# Shaping a nanobody against thiamine S protein

The starting design is a 119-residue nanobody set against thiamine S protein, or possibly one domain of it. All structures and binding effects here are model predictions, not experimental findings.

Target sequence: MNVKLSGNLARFVNYKKELVLATAGLNTVHDALLKLVETYPALKDIVFDKAGRVKNGYLISLNGRRVDPNTHVEKIAESDCIDVFTAIAGG

Starting nanobody: QVQLVESGGGLVQAGGTLKLSCAASGSIDRIKFMAWYRQAPGKQRELVASITDDDRTYYADSVKGRFTISKDNAENTLYLRMNSLKPEDTAVYYCKALITVDEDFHLYWGQGTQVTVSS

The two are predicted to dock like this:
């Protein structure tokens, strides 16, 4: 599956805007994001809070549809794409 | 060092009731999320029901109204009460949990417990 990061997050993955993630053993969007930050540890404290929730400052989409990863119910498949956007523009 | 152990599976006739348990042991600060998944022969593993640490629940449509998820935070145990069981509920049932230890978090899976519903 593919994960696309907003430009400000891309700096932590050597400016790769699209990353390929193996789906074996992964069931949900939250699982996929957790696997992503295991692969790129610099993202862990940026994307997740200490309780293992994706921080509220991000919008997460699955194939163009907004999802809440913290419900742990959004299923993923090998051909899916997750987009991670900053929820509020500006700074 | 954290382990999830499922129990309560078995053989039951259609229309019957079972209660599954999943006990978490080890060094645990908090369980943030727990779920039951099941896998029938020849099928992909599917989410059955889940509960968050703030008690928000989810049920798959196929079990809504028949199954009840609950937890005991003091015992670090997840339950699934399964009423009105059908042969299509036959599967291995797995426990999944997101658990925090010392300001870190990990996903854990149990080994599974078999549920067989005879017609």

Numbering is sequential along each chain, not by an antibody scheme. The binder's CDR3 loop lays Leu98, Phe105 and Leu107 on a patch that includes target His30, Leu34, Phe48 and Gly52. Binder Lys96, Glu103 and Asp104 form salt bridges with target Asp31, Lys50 and Lys44, respectively. Elsewhere, binder Phe33 rests on target His72, while binder Leu47 and Tyr58 cover target Val73.

Each step changes binder residues in the best design so far, called the parent.

## Step 1

Problem: How would isoleucine in place of Phe33 and aspartate in place of Tyr58 alter engagement with the target?

Solution: They weaken predicted engagement, so the parent stays. The old rings, in CDR1 and CDR2, cover target His72 and Val73, and the variant has no reliable pose. A charge beside nonpolar valine may be costly.

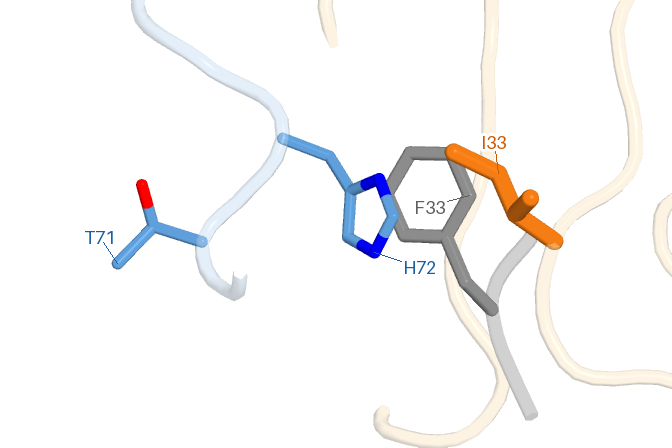
Isoleucine in place of Phe33 near target Thr71 and His72, with the old side chain gray, the new orange and target residues blue. The close-ups each come from a single predicted structure, whose polar contacts are dashed; the description keeps to bonds found in a majority of the models.

## Step 2

Problem: Do methionine in place of Phe33, leucine in place of Ser50 and leucine in place of Thr52 favor binding?

Solution: They strongly favor predicted binding, and all are carried forward. Met33 keeps the contact with target His72. In CDR2, Ser50 only grazes target Val73, whereas Leu50 presses on that histidine; Leu52 adds a light touch on target Asn70, Thr71 and His72. Fuller nonpolar cover of the histidine probably helps, though the credit is shared.

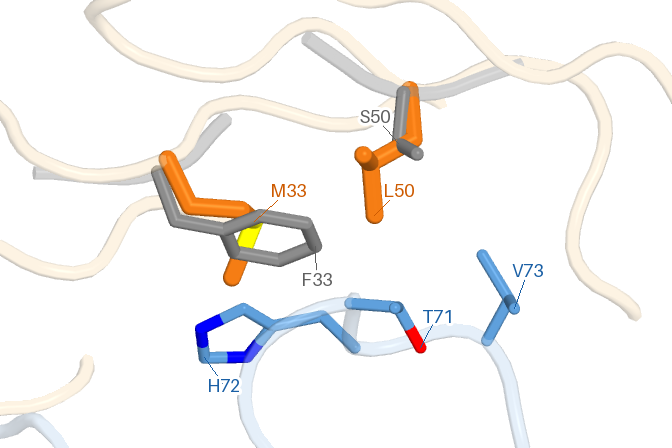
Leucine in place of Ser50 and methionine in place of Phe33, with target Thr71, His72 and Val73.

## Step 3

Problem: Will the target be bound less tightly with tryptophan in place of Tyr58 and proline in place of Lys96?

Solution: Yes, far less tightly in the prediction, and both are dropped. No dependable pose emerges. Proline cannot replace lysine's salt bridge to target Asp31, and tryptophan may be too bulky beside target Val73.

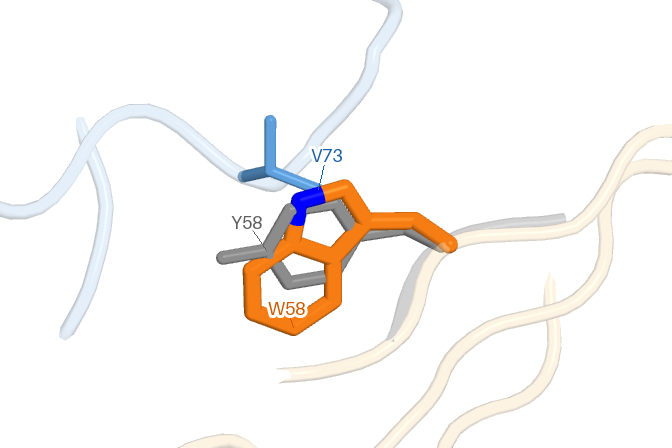
Tryptophan in place of Tyr58, laid onto the parent's pose beside target Val73.

## Step 4

Problem: Is the version with isoleucine in place of Leu52 and arginine in place of Lys96 a better binder than the parent?

Solution: No, it is predicted to be much poorer and is discarded. Arginine keeps the bridge to target Asp31, and isoleucine loses only a faint touch on target His72. These contacts do not explain so large a drop.

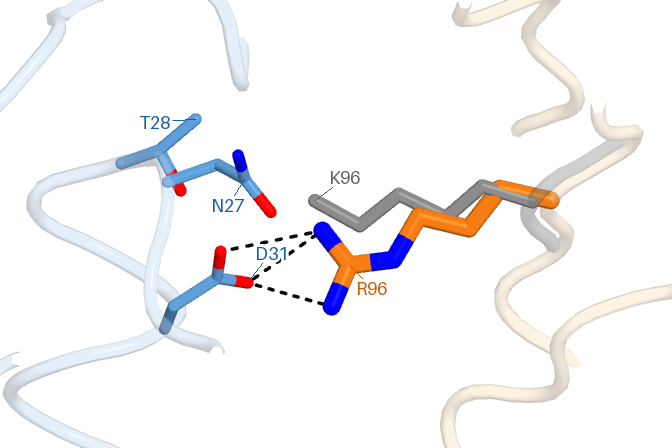
Arginine in place of Lys96, with target Asn27, Thr28 and Asp31.

## Step 5

Problem: What is the expected effect of asparagine in place of both Tyr58 and Leu98?

Solution: Binding is expected to diminish sharply, so the parent stands. Tyr58 covers target Val73, and Leu98 lies on target His30 and Gly52. Small polar amides probably fill these sites poorly, and the variant's placement becomes uncertain.

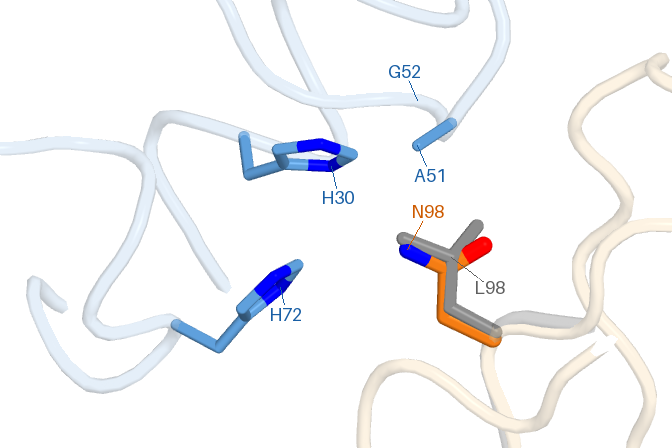
Asparagine in place of Leu98, laid onto the parent's pose near target His30, Gly52 and His72.

## Step 6

Problem: How would histidine in place of Lys96 and aspartate in place of Glu103 affect engagement?

Solution: They greatly weaken modelled engagement, and neither is kept. Histidine merely brushes target Asp31, while aspartate touches target Lys50 without pairing with it. Two salt bridges vanish, plausibly because both side chains are shorter and histidine is mostly uncharged.

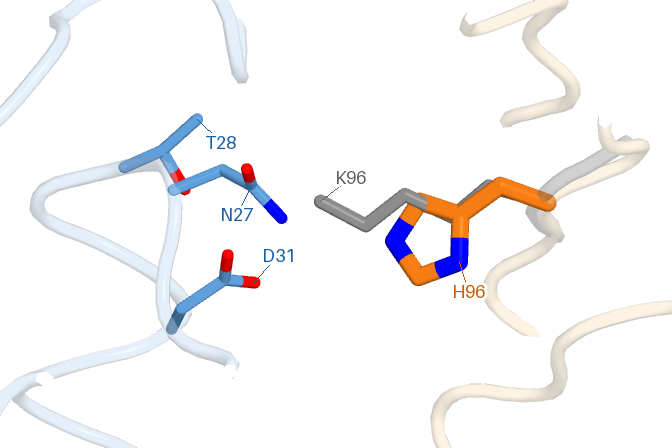
Histidine in place of Lys96, with target Asn27, Thr28 and Asp31.

## Step 7

Problem: Do tyrosine in place of Leu98 and glycine in place of His106 favor binding?

Solution: They favor predicted binding, making this the new parent. Tyrosine keeps leucine's contacts, reaches target Leu34 and His72, and hydrogen-bonds to the backbone of target Gly52. That may outweigh losing the bridge from binder Glu103 to target Lys50. Neither residue at 106 steadily touches the target, but glycine could contribute by relaxing CDR3.

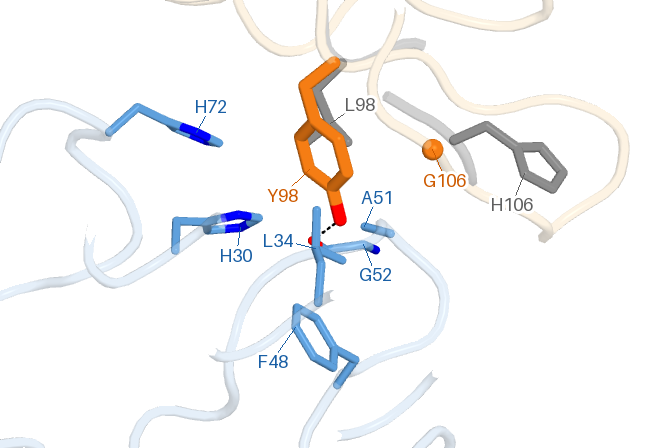
Tyrosine in place of Leu98 and glycine in place of His106, with target His30, Leu34, Gly52 and His72.

## Step 8

Problem: Will the target be held less tightly with leucine in place of Lys32 and threonine in place of Tyr98?

Solution: Yes, the modelled hold is much looser, and the parent remains. In CDR1, leucine settles on target Gly52 and Arg53, where lysine has only glancing contacts. Threonine, however, hardly reaches target His30 and His72 and loses tyrosine's hydrogen bond, suggesting it is too small.

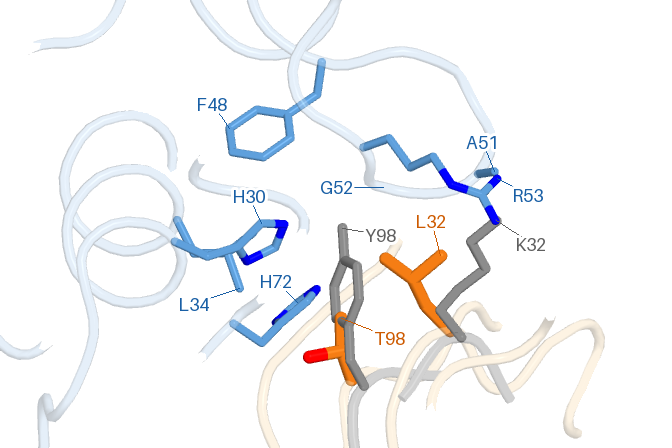
Threonine in place of Tyr98 and leucine in place of Lys32, with target His30, Gly52, Arg53 and His72.

## Step 9

Problem: Do leucine in place of Tyr98 and proline in place of Leu107 make a better binder?

Solution: No, the predicted binder is far poorer and is set aside. Of tyrosine's partners, leucine retains only target His30. Proline keeps contact with target Leu34 but loses target Asp31, and its rigid backbone may distort CDR3.

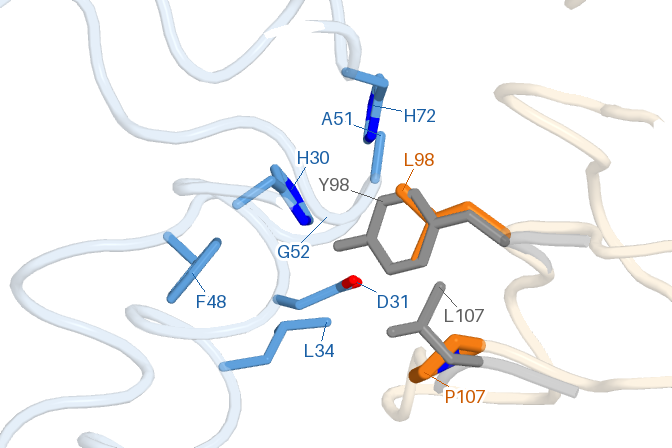
Leucine in place of Tyr98 and proline in place of Leu107, with target His30, Asp31 and Leu34.

## Step 10

Problem: What should we expect from methionine in place of Leu52 and arginine in place of Tyr98?

Solution: Expect binding to diminish greatly; neither change survives. In the parent, Leu52 rests on target Thr71 and Tyr98 lies between target His30, Leu34 and His72. The variant has no trustworthy pose, perhaps because arginine brings charge into a site suited to nonpolar packing.

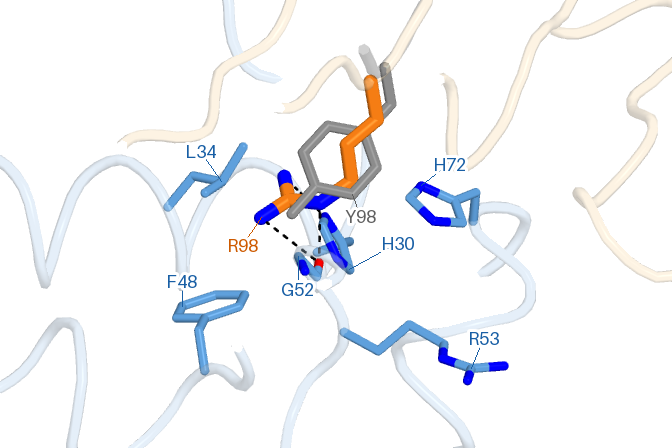
Arginine in place of Tyr98, with target His30, Leu34, Gly52 and His72.

## Step 11

Problem: How would valine in place of Lys32, methionine in place of Tyr58 and asparagine in place of Leu107 alter engagement?

Solution: Predicted engagement is about unchanged, so the parent stays. Valine, like lysine, skims target Ala51 and Arg53, and methionine still covers target Val73. Asparagine trades packing on target Asp31 and Leu34 for a hydrogen bond to that aspartate, possibly an even exchange.

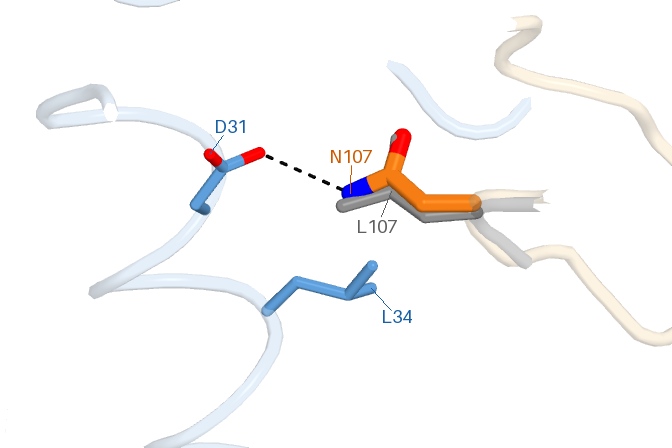
Asparagine in place of Leu107, with target Asp31 and Leu34.

## Step 12

Problem: Do alanine in place of Leu52, leucine in place of Tyr58 and glycine in place of Thr100 favor binding?

Solution: They strongly disfavor computed binding and are rejected. The old residues meet target Thr71, Val73 and, lightly, Ala51. Every replacement is smaller, so lost surface may explain why no convincing pose remains.

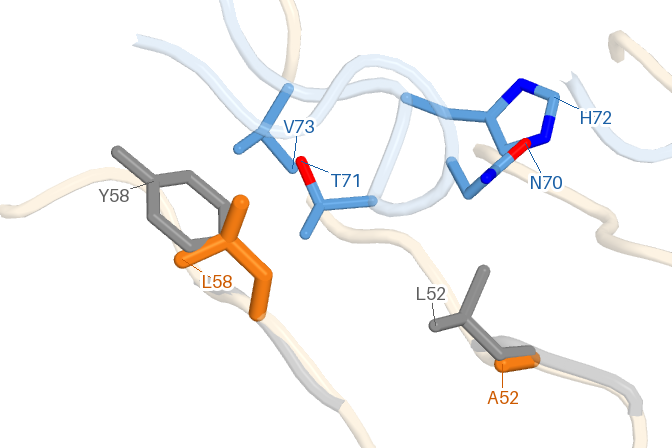
Leucine in place of Tyr58 and alanine in place of Leu52, laid onto the parent's pose near target Thr71, His72 and Val73.

## Step 13

Problem: Will the target be bound less tightly with serine in place of Lys32 and leucine in place of Tyr98?

Solution: No, more tightly by prediction, and both are carried forward. Serine turns a glancing contact into a hydrogen bond to the backbone of target Ala51. Leucine gives up tyrosine's extra contacts but holds target His30 and Gly52. Binder Asp53 also pairs with target Arg53, perhaps helped by removing the nearby lysine's charge. Since step 9 also restores leucine, the contrasting outcomes point to the accompanying changes.

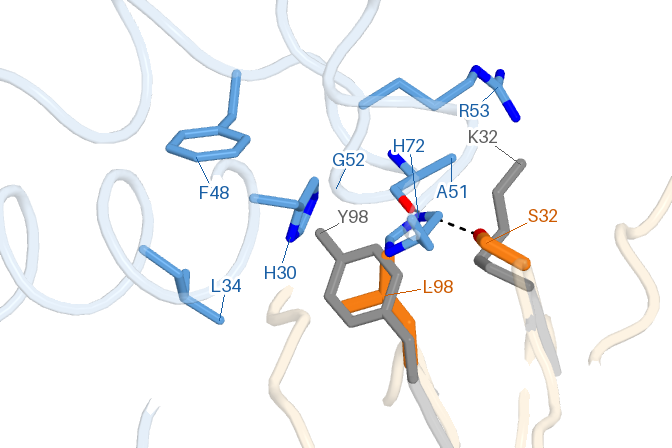
Leucine in place of Tyr98 and serine in place of Lys32, with target His30, Ala51, Gly52 and Arg53.

## Step 14

Problem: Is the binder better with tyrosine in place of Met33 and phenylalanine in place of Leu107?

Solution: No, it is predicted to be much poorer, and the parent holds. Tyrosine still meets target His72, and phenylalanine adds target His30 and His72 to leucine's contacts. Yet binder Leu98 loses target His30 and binder Leu47 loses target Val73, suggesting that the rings crowd out existing packing.

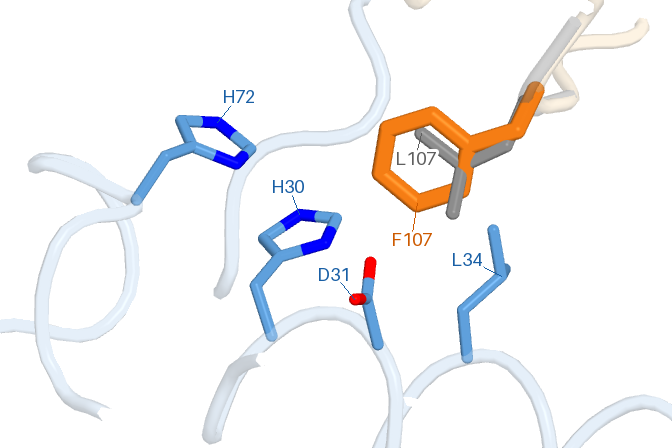
Phenylalanine in place of Leu107, with target His30, Asp31, Leu34 and His72.

## Step 15

Problem: What effect is expected from asparagine in place of Ser32, serine in place of Leu50 and arginine in place of Leu98?

Solution: Binding is expected to fall steeply, so none is adopted. Asparagine preserves the bond to target Ala51, but serine abandons target His72 and only grazes Val73. Arginine leaves target His30 and Gly52 for Leu34 and a salt bridge with Asp31, which apparently cannot repay the lost packing.

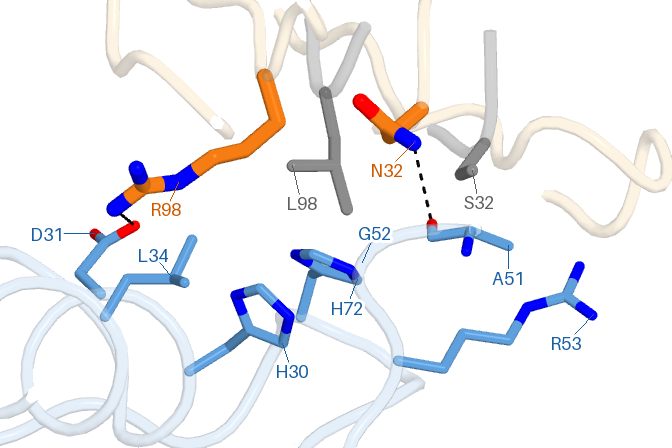
Arginine in place of Leu98 and asparagine in place of Ser32, with target His30, Asp31, Ala51 and Gly52.

## Step 16

Problem: How would asparagine in place of Ser32, aspartate in place of Glu103 and proline in place of Leu107 affect engagement?

Solution: They markedly weaken predicted engagement and are dropped. Asparagine again bonds to target Ala51, but aspartate loses the parent's salt bridge to target Lys50, probably falling short. Proline lets go of target Asp31, as in step 9.

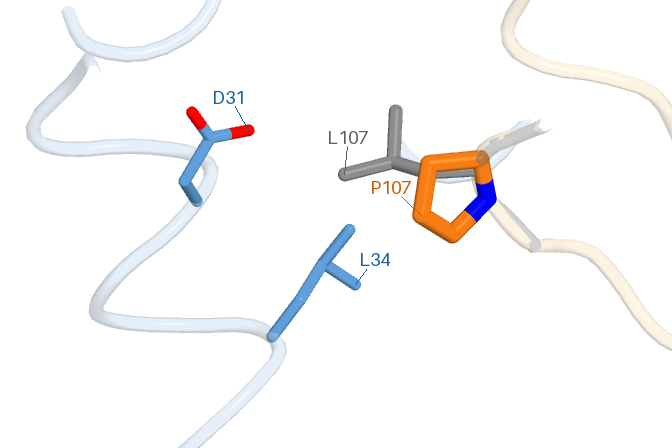
Proline in place of Leu107, with target Asp31 and Leu34.

## Step 17

Problem: Do phenylalanine in place of Ser32 and serine in place of Thr100 favor binding?

Solution: They disfavor modelled binding, and the parent is retained. Phenylalanine leans on target Ala51 but cannot replace serine's hydrogen bond. In CDR3, Ser100 loses threonine's bond to the backbone of target Lys50. Both losses plausibly loosen the grip on this target loop.

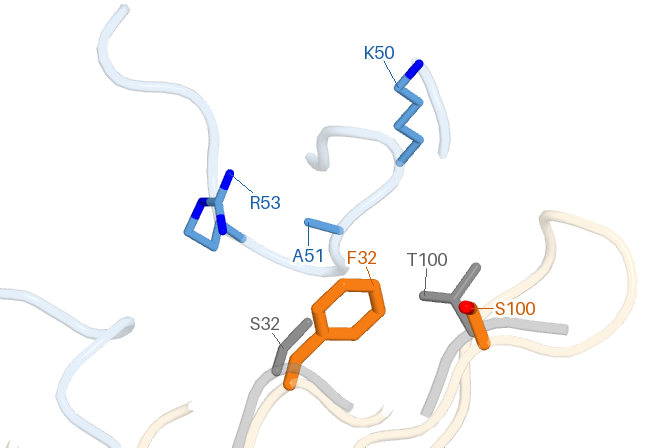
Phenylalanine in place of Ser32 and serine in place of Thr100, with target Lys50, Ala51 and Arg53.

## Step 18

Problem: Will the target be held less tightly with asparagine in place of Leu50 and tyrosine in place of Leu52?

Solution: No, about equally tightly in the prediction, so the parent continues. Asparagine exchanges packing on target His72 and Val73 for hydrogen bonds to the backbone of target Thr71 and His72. Tyrosine replaces a faint touch with packing and a backbone bond at target Thr71. Polar contacts can apparently substitute here.

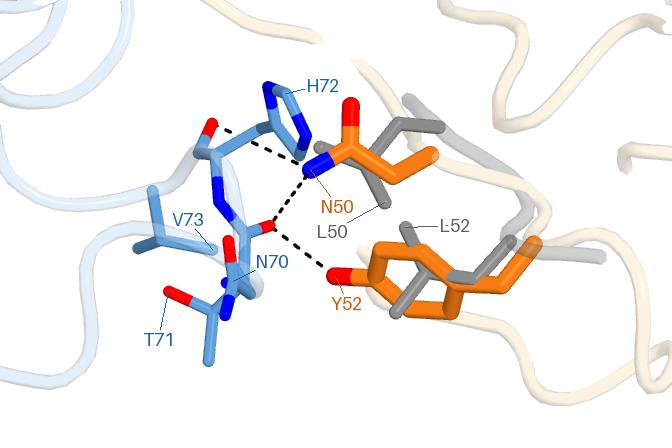
Asparagine in place of Leu50 and tyrosine in place of Leu52, with target Thr71, His72 and Val73.

## Step 19

Problem: Do tyrosine in place of Asp53 and leucine in place of Phe105 give a better binder?

Solution: No, the prediction is far poorer, and neither is kept. Tyrosine forfeits CDR2's salt bridge to target Arg53. Leucine still meets target Leu34 and Gly52 but loses target Lys44, Phe48 and Ala51, including a backbone hydrogen bond to that lysine. It probably underfills the site.

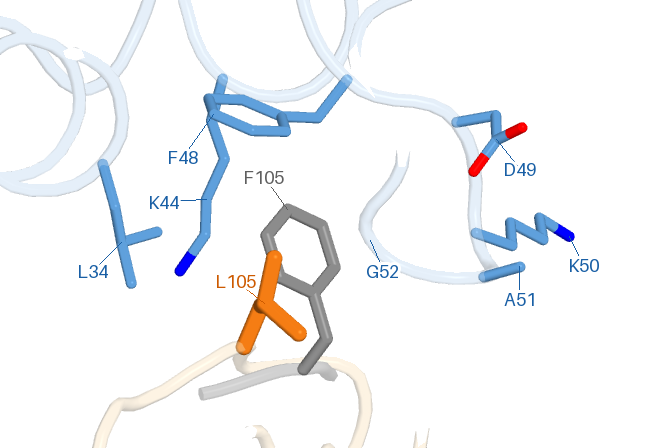
Leucine in place of Phe105, with target Leu34, Lys44, Phe48, Ala51 and Gly52.

## What this target wants

The best design comes from step 13. It differs from the start by Ser32, Met33, Leu50, Leu52 and Gly106, has a confidently modelled interface, and is predicted to bind far better.

Final nanobody: QVQLVESGGGLVQAGGTLKLSCAASGSIDRISMMAWYRQAPGKQRELVALILDDDRTYYADSVKGRFTISKDNAENTLYLRMNSLKPEDTAVYYCKALITVDEDFGLYWGQGTQVTVSS

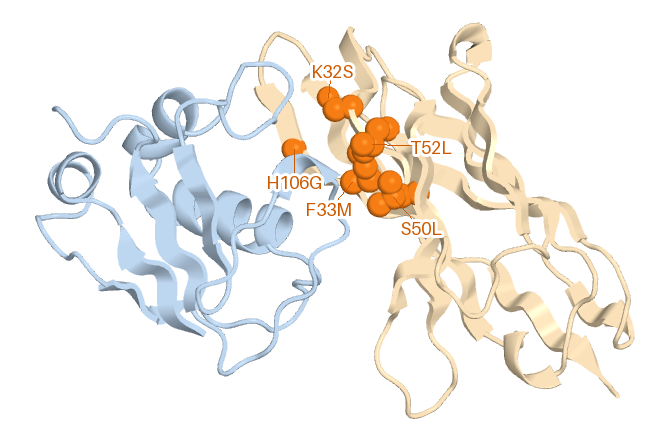
The final complex, with the target pale blue, the binder pale orange and side chains that differ from the start as orange spheres.

Because changes always come in groups, preferences at single positions are inferences. The predictions favor a hydrophobic CDR3 over target His30, Leu34, Phe48 and Gly52, with phenylalanine at binder position 105, leucine or tyrosine at 98, and leucine or perhaps asparagine at 107. Around target His72 and Val73, they favor binder Met33, Leu47, Leu50 and Tyr58, with Leu52 alongside. Methionine at 58, or Asn50 together with Tyr52, appears tolerated.

Polar contacts complete the favored design. Binder Lys96, Glu103, Asp104 and Asp53 pair with target Asp31, Lys50, Lys44 and Arg53, respectively, while binder Ser32 and Thr100 bond to the backbone of target Ala51 and Lys50. In the framework, binder Tyr37 and Arg45 hold target Asn27.

The predictions discourage replacing binder Lys96, shortening Glu103, placing small polar or charged residues at 98, and putting proline or a bulky ring at 107. A new contact seems to help only when it outweighs those it displaces.